Engineer: The target is a DUF4214 domain-containing protein from an unclassified Caulobacter.

Target sequence: MTAGDRFIQSAPLKARFRDAHERRAYQRALEVARRIVDDPSLLEKGRAFLDRFVKDDPRQRRGYALWIETLRLEPEQVVRLLIADDEQGAFLRETAPVFTTISPDMARQLTSRSA

Starting minibinder: SEKEVKKLIKEGKKEAKELLDNSKLGAKKIIKLIKKIKKKLIKLGLKDPELVDEFLAIIQMLSVGFSKNKKLKKYLDEVDDITDEAFKEFILPQ

Predicted starting complex, target first:
């Protein structure tokens, strides 16, 4: 059991969803949170993503500002906010940068499997 | 080619923004386009992580945007299926 697994197991998780879409998005956010706890350097990838890809999008602009402030926090605080069952957590999940782009080697490996 | 995928991603970003800003027609068009981009990224073994990031940004924008628009919400399951597949292919390594 990894540190990320223990974090998710003990965290107060969102239990109610309006529809399948919200539940599926939350499940993806949980996996992202788990990985960030296991490897906090992923937050640096999120910062790089914000600088390159998200800040030019009007829909993402307000979320961009919030995410910049959030990313100044300790990694465990960041993931706690990301998975929180409140309005801020929902907003963070909707505006989240990409944290976990796979490496070129892994992308090549996945391509081999799908052939 | 990688050049072709870059062009499709640029087109996809533009089409997604236009659909979400003011379109009542075109959801099927953008869905077909993102499926095409996904297939090409997987098939070509693309090594450029920034292209994958841009693709993931497009589908996230669509997933959120479709969830907030009553006329687009009927396509949301299909968009979320594509999102889950991309998450599995490009974010959840072995």
């Amino acid at each position: 059991m990894t540190a990320g697994d223990r974090f998710i197991q003990s965290a107060p998780l969102k239990a109610r969803f309006r529809d399948a879409h919200e539940r599926r998005a939350y499940q993806r956010a949980l996996e992202v949170a788990r990985r960030i706890v296991d490897d906090p350097s992923l937050l640096e990838k999120g910062r790089a993503f914000l600088d390159r890809f998200v800040k030019d999008d009007p829909r993402q602009r307000r979320g961009y500002a919030l995410w910049i402030e959030t990313l100044r926090l300790e990694p465990e605080q960041v993931v706690r906010l990301l998975i929180a069952d409140d309005e801020q957590g929902a907003f963070l999940r909707e505006t989240a940068p990409v944290f976990t782009t796979i490496s070129p080697d892994m992308a090549r490996q996945l391509t081999s499997r799908s052939a | 080619s990688e050049k072709e995928v870059k062009k499709l991603i640029k087109e996809g970003k533009k089409e997604a923004k236009e659909l979400l800003d003011n379109s009542k027609l075109g959801a099927k068009k953008i869905i077909k386009l993102i499926k095409k981009i996904k297939k090409k990224l997987i098939k070509l073994g693309l090594k450029d992580p920034e292209l994958v990031d841009e693709f993931l940004a497009i589908i996230q924008m669509l997933s959120v945007g479709f969830s907030k628009n009553k006329k687009l919400k009927k396509y949301l399951d299909e968009v979320d299926d594509i999102t889950d597949e991309a998450f599995k292919e490009f974010i959840l390594p072995q």

Analyst: All structures and effects on binding here are computed from a model's assessment of the interface, not measured.

Engineer: What does K17A do to the binder?

Analyst: Lys17, in helix 1, only grazes target Asp57 and Arg59. Predicted affinity is about the same with alanine, so the starting design remains the parent sequence. Ala17 makes no lasting contact, and binder Asp53 gains one with target Val98. The lysine probably contributes little.

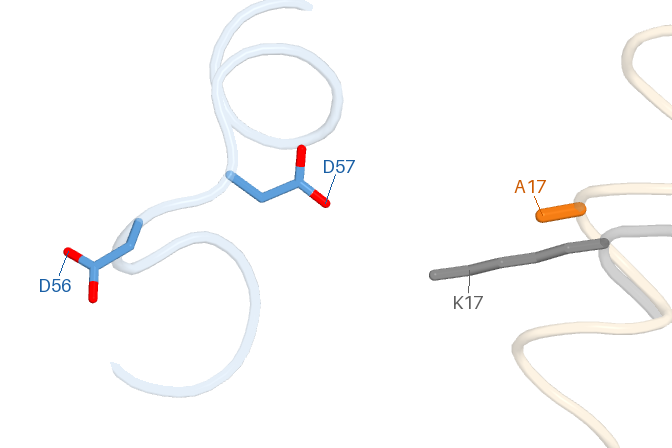
K17A is shown near target Asp56 and Asp57, with the old side chain gray, the new one orange and target residues blue. Here and below, any dashes link polar atoms that lie close in one sampled model; the text counts only contacts that most of the models share.

Engineer: What about Q60H, in helix 3?

Analyst: Binder Gln60 hydrogen-bonds to the backbone of target Glu94 and Ala96. The mutation is predicted to strengthen binding and joins the parent sequence. His60 rests against target Phe49 and hydrogen-bonds to the target's own Gln60 and the backbone of its Thr95 and Ala96. Nearby, binder Glu54 gains a salt bridge to target Arg52. The ring likely suits this spot because it combines a flat packing surface with polar nitrogens.

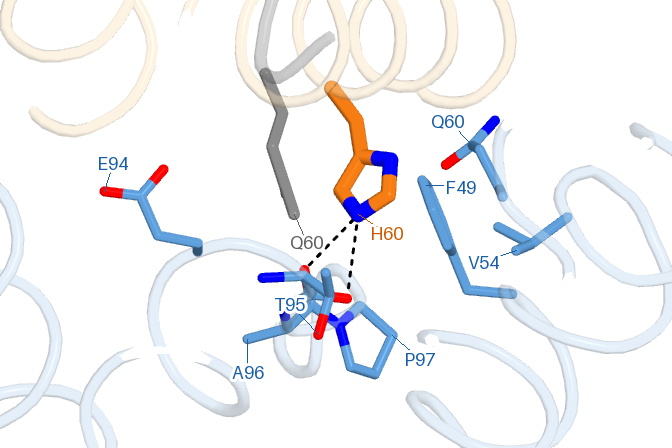
Q60H is shown among target Phe49, Gln60, Glu94, Thr95 and Ala96.

Engineer: How does A57S fare?

Analyst: Binder Ala57, a helical turn away, sits against target Phe49 and Phe53. Serine is computed to be unfavorable, so alanine stays. Ser57 keeps Phe49 but loses Phe53, and binder His60 loses its contacts with target Phe49 and Gln60. A hydroxyl may be costly to bury against these aromatic rings.

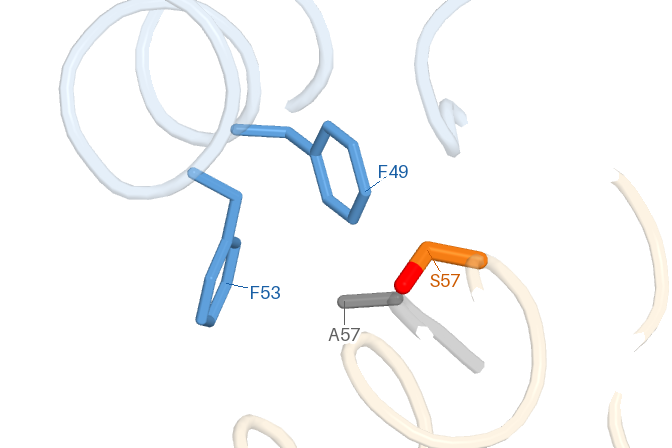
A57S is shown beside target Phe49 and Phe53.

Engineer: And the double mutant L46F+T83A?

Analyst: Leu46, in a binder loop, touches target Ile102 and Leu110, while Thr83, in helix 4, leans on target Arg28. Predicted binding is essentially unchanged, and neither mutation is kept. Phe46 retains the leucine's partners and adds target Ala107, whereas Ala83 hardly reaches Arg28. A gain could be offsetting a loss, or both changes could be neutral.

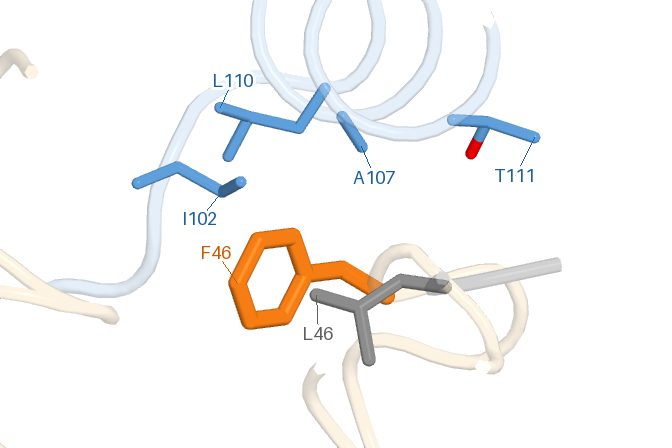
L46F is shown with target Ile102, Ala107, Leu110 and Thr111.

Engineer: What happens with L20K+E54Q?

Analyst: Binder Leu20, in helix 1, lies against target Arg59. Binder Glu54 pairs with target Arg52 and touches target Phe53. Predicted affinity is far lower, so the parent sequence stands. Neither new side chain holds a contact, the binder shifts, and its Asp21 loses a salt bridge to Arg59. Adding positive charge and removing negative charge near arginines could both hurt, but this mutant cannot separate the effects.

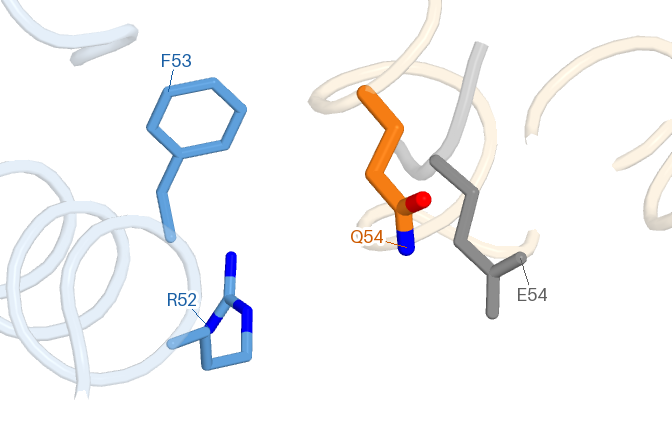
E54Q is shown next to target Arg52 and Phe53.

Engineer: What does L20I do?

Analyst: It replaces the same leucine on target Arg59 with an isomer. This is predicted to weaken binding greatly, and Leu20 is retained. Ile20 has no stable partner, and the losses extend to helix 3, where binder Glu50 parts from target Arg52, and binder Asp53 and Glu54 from target Phe53. Isoleucine branches closer to the backbone, which suggests that shape matters here as well as hydrophobicity.

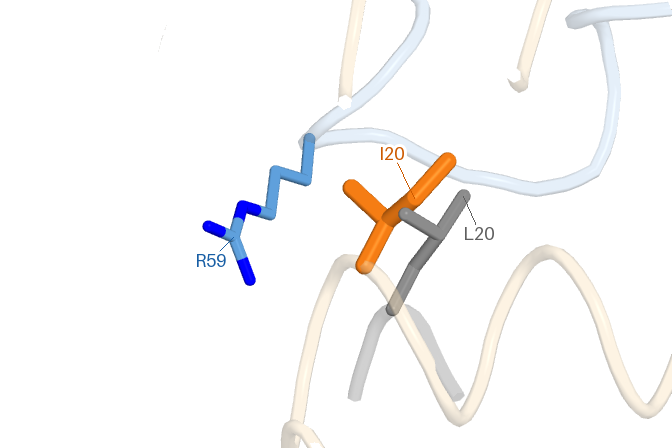
L20I is shown with target Arg59.

Engineer: How about A57L+P93G?

Analyst: Binder Ala57 meets target Phe49 and Phe53, while Pro93, in the binder's tail, has no persistent contact in the parent sequence. The pair is computed to be strongly unfavorable and is dropped. Leu57 still touches both rings and Gly93 stays free, but binder His60 takes on new partners and binder Leu20, Glu50 and Asp53 lose contacts. Leucine may crowd a tight space, though a more flexible tail could also contribute.

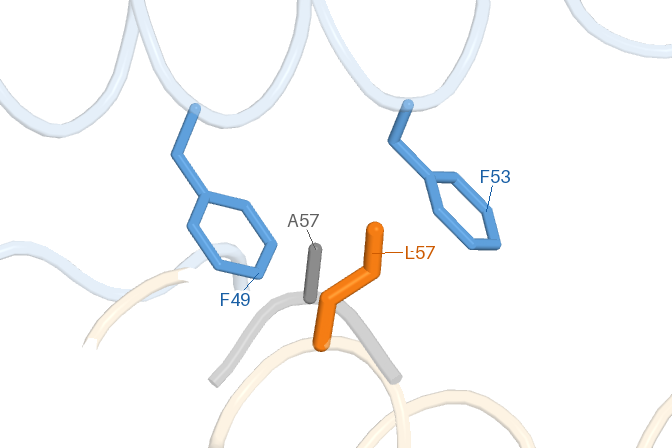
A57L is shown against target Phe49 and Phe53.

Engineer: What is the prediction for F87Y?

Analyst: Binder Phe87, in helix 4, nestles against target Arg28, Glu31 and Val32. With tyrosine, predicted affinity is much lower, so phenylalanine stays. Tyr87 keeps only Arg28, and binder Leu20, Asp53 and His60 lose packing too. The added hydroxyl probably lacks room or a hydrogen-bond partner, disturbing how the whole binder sits.

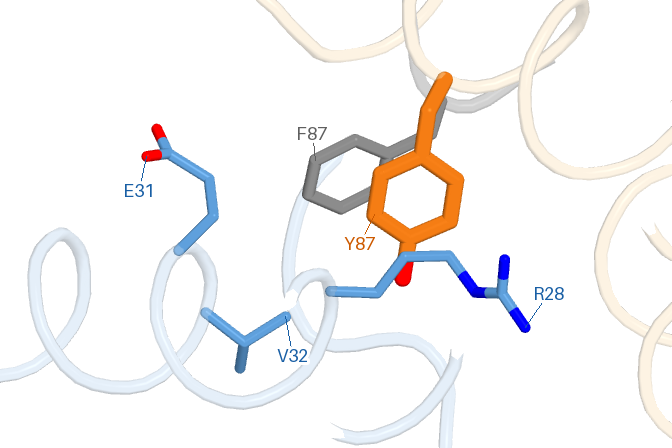
F87Y is shown with target Arg28, Glu31 and Val32.

Engineer: And for L46M?

Analyst: Binder Leu46 rests on target Ile102 and Leu110. Methionine is predicted to weaken binding and is not adopted. Met46 settles on no target residue, and binder Val64 loses target Thr95. A slender, flexible chain may cover this hydrophobic patch less reliably than a branched leucine or a phenylalanine ring.

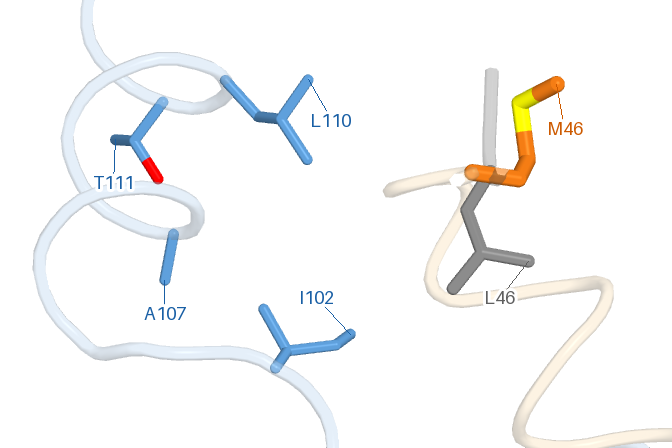
L46M is shown near target Ile102, Ala107, Leu110 and Thr111.

Engineer: What does L20K do by itself?

Analyst: It removes the leucine lying on target Arg59 while leaving binder Glu54 intact. Predicted affinity falls steeply, and the parent sequence is unchanged. Lys20 finds no lasting partner, and the salt bridges from binder Asp21 to target Arg59 and from binder Glu54 to target Arg52 disappear. L20K is therefore sufficient for a large predicted loss without E54Q. Repulsion may contribute, but neutral isoleucine also fares badly, so losing leucine's fit is the likelier shared cause.

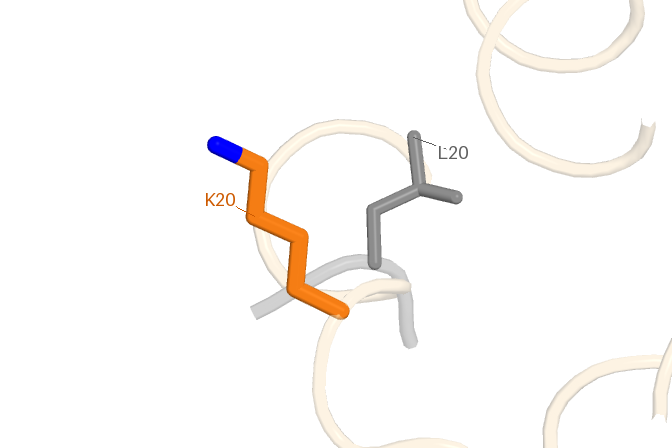
L20K is shown with the old binder laid onto the new pose.

Engineer: How does E50Q+D81A compare?

Analyst: Both binder acids form salt bridges, Glu50 in helix 3 with target Arg52 and Asp81 in helix 4 with target Arg24. The combination is computed to be unfavorable and is set aside. Gln50 and Ala81 merely brush those arginines, and binder Asp80 also loses its hold on Arg24. Lost charge pairing is a plausible cause, at either site or both.

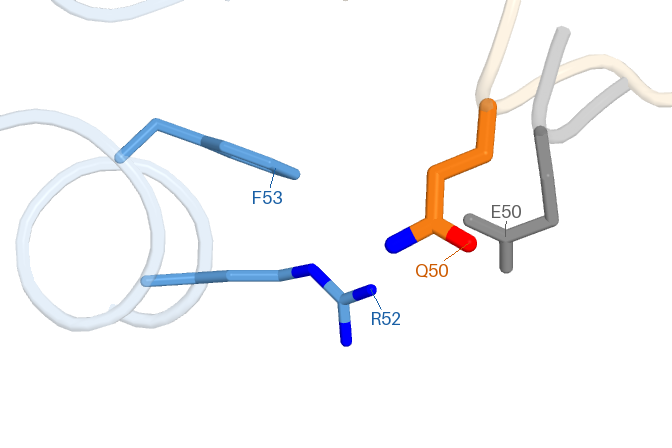
E50Q is shown beside target Arg52 and Phe53.

Engineer: And E50Q+L51F?

Analyst: Binder Glu50 again starts out paired with target Arg52, while its neighbor Leu51 has no regular contact. Predicted affinity stays about level, and the parent sequence is kept. Neither Gln50 nor Phe51 engages the target. The Glu50 salt bridge thus looks dispensable, pointing toward D81A in the previous mutant, though neither mutation appears alone.

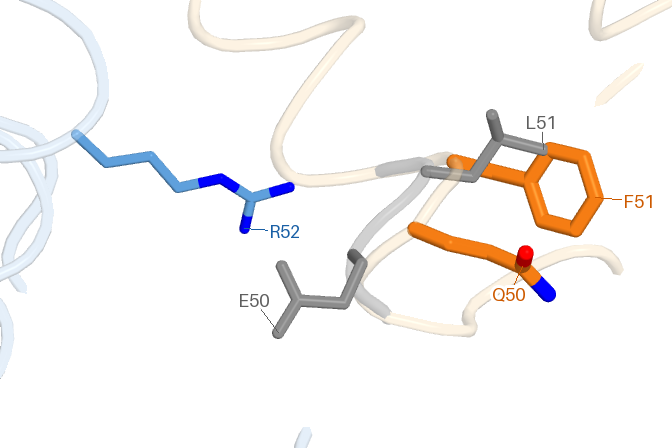
E50Q+L51F is shown with target Arg52.

Engineer: What comes of V64I+D84V?

Analyst: Binder Val64, in helix 3, touches target Thr95, and binder Asp84, in helix 4, forms salt bridges with target Arg24 and Arg28. This mutant is predicted to weaken binding severely and is discarded. Its placement on the target is too uncertain to describe new contacts. Removing an acid between arginines is a reasonable suspect, but extra bulk at position 64 cannot be excluded.

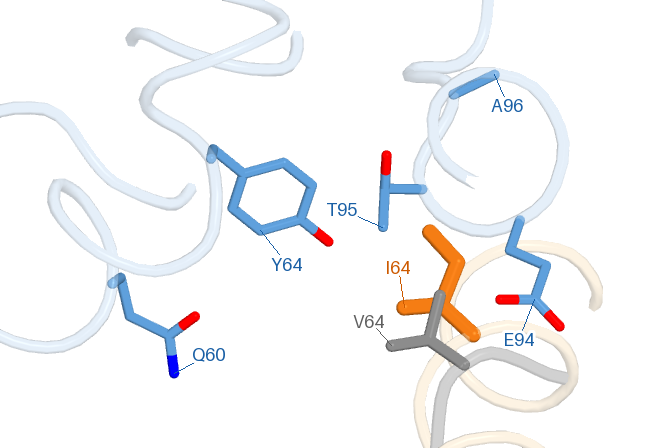
V64I is shown with target Gln60, Tyr64, Glu94, Thr95 and Ala96.

Engineer: What about L46F+D53I?

Analyst: Binder Leu46 contacts target Ile102 and Leu110, and binder Asp53, in helix 3, lies against target Phe53 and Thr101. Predicted affinity is higher, and both mutations enter the parent sequence. Phe46 keeps the leucine's partners, while Ile53 fits against target Phe49, Phe53 and Val98. Binder Gln94 also gains a hydrogen bond to target Thr100. Replacing a charge with a hydrophobic side chain in these nonpolar surroundings is the likely benefit, since L46F brings no predicted gain alongside T83A. Still, no mutant isolates D53I, so the credit belongs to the pair.

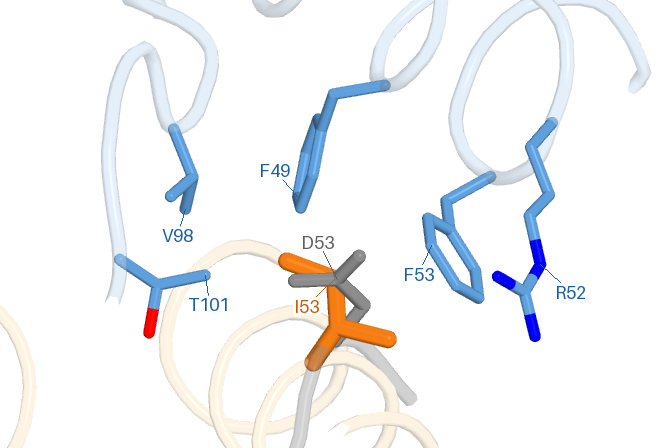
D53I is shown among target Phe49, Arg52, Phe53, Val98 and Thr101.

Engineer: How does K17R fare?

Analyst: Binder Lys17 only skims target Arg59. The mutation is computed to be neutral and is not carried forward. Arg17 remains just as marginal, which, together with K17A, suggests that this position lies at the edge of the interface.

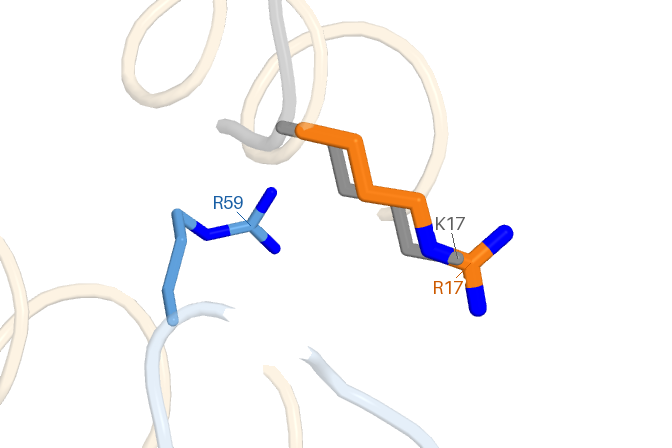
K17R is shown near target Arg59.

Engineer: And H60K?

Analyst: Binder His60 touches target Phe49 and hydrogen-bonds to target Gln60 and the backbone of target Thr95 and Ala96. Predicted affinity is similar with lysine, so histidine stays. Lys60 stretches along target Phe49, Val54, Ala96 and Pro97, preserving the hydrogen bonds to Gln60 and Thr95. Its hydrocarbon stem and polar tip seem to do much the same job as the ring.

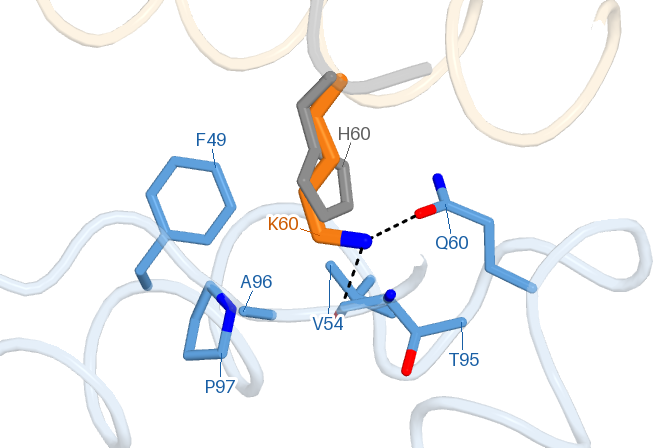
H60K is shown among target Phe49, Val54, Gln60, Thr95, Ala96 and Pro97.

Engineer: Which design comes out best overall?

Analyst: The one carrying L46F+D53I+Q60H. Its predicted affinity is far higher than that of the starting design, and its interface is modelled with confidence.

Final sequence: SEKEVKKLIKEGKKEAKELLDNSKLGAKKIIKLIKKIKKKLIKLGFKDPELVIEFLAIIHMLSVGFSKNKKLKKYLDEVDDITDEAFKEFILPQ

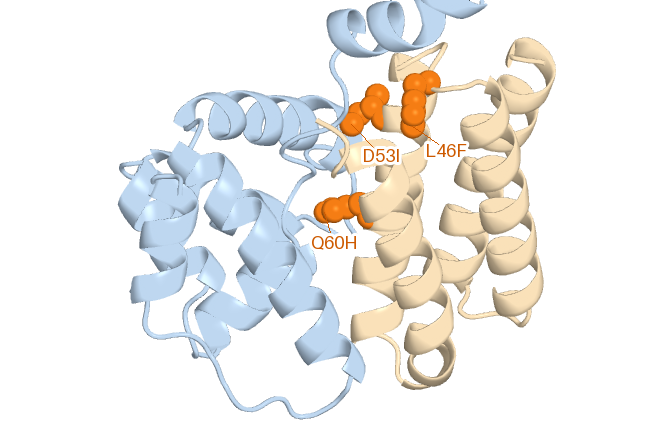
The whole final complex is shown with the target pale blue, the binder pale orange and side chains that differ from the start as orange spheres.

Engineer: So what does this target want from a binder?

Analyst: The predictions favor nonpolar side chains on helix 3 facing target Phe49, Phe53 and Val98, with isoleucine at binder position 53 and a small alanine at 57. Position 60 suits a residue that both packs and hydrogen-bonds, such as histidine or lysine. Around this center, they favor closely fitting hydrophobic residues: binder Leu20 on target Arg59, binder Phe87 against target Arg28, Glu31 and Val32, and phenylalanine or leucine at binder position 46 on target Ile102 and Leu110.

They also favor acids opposite the target's arginines, especially binder Asp81 and Asp84 near target Arg24 and Arg28, although that evidence comes from double mutants. Binder positions 17, 50 and 51 look more tolerant. The changes to avoid in the binder are lysine or isoleucine at 20, methionine at 46, a hydroxyl at 57 or 87, and probably extra bulk at 57 or loss of those helix 4 acids.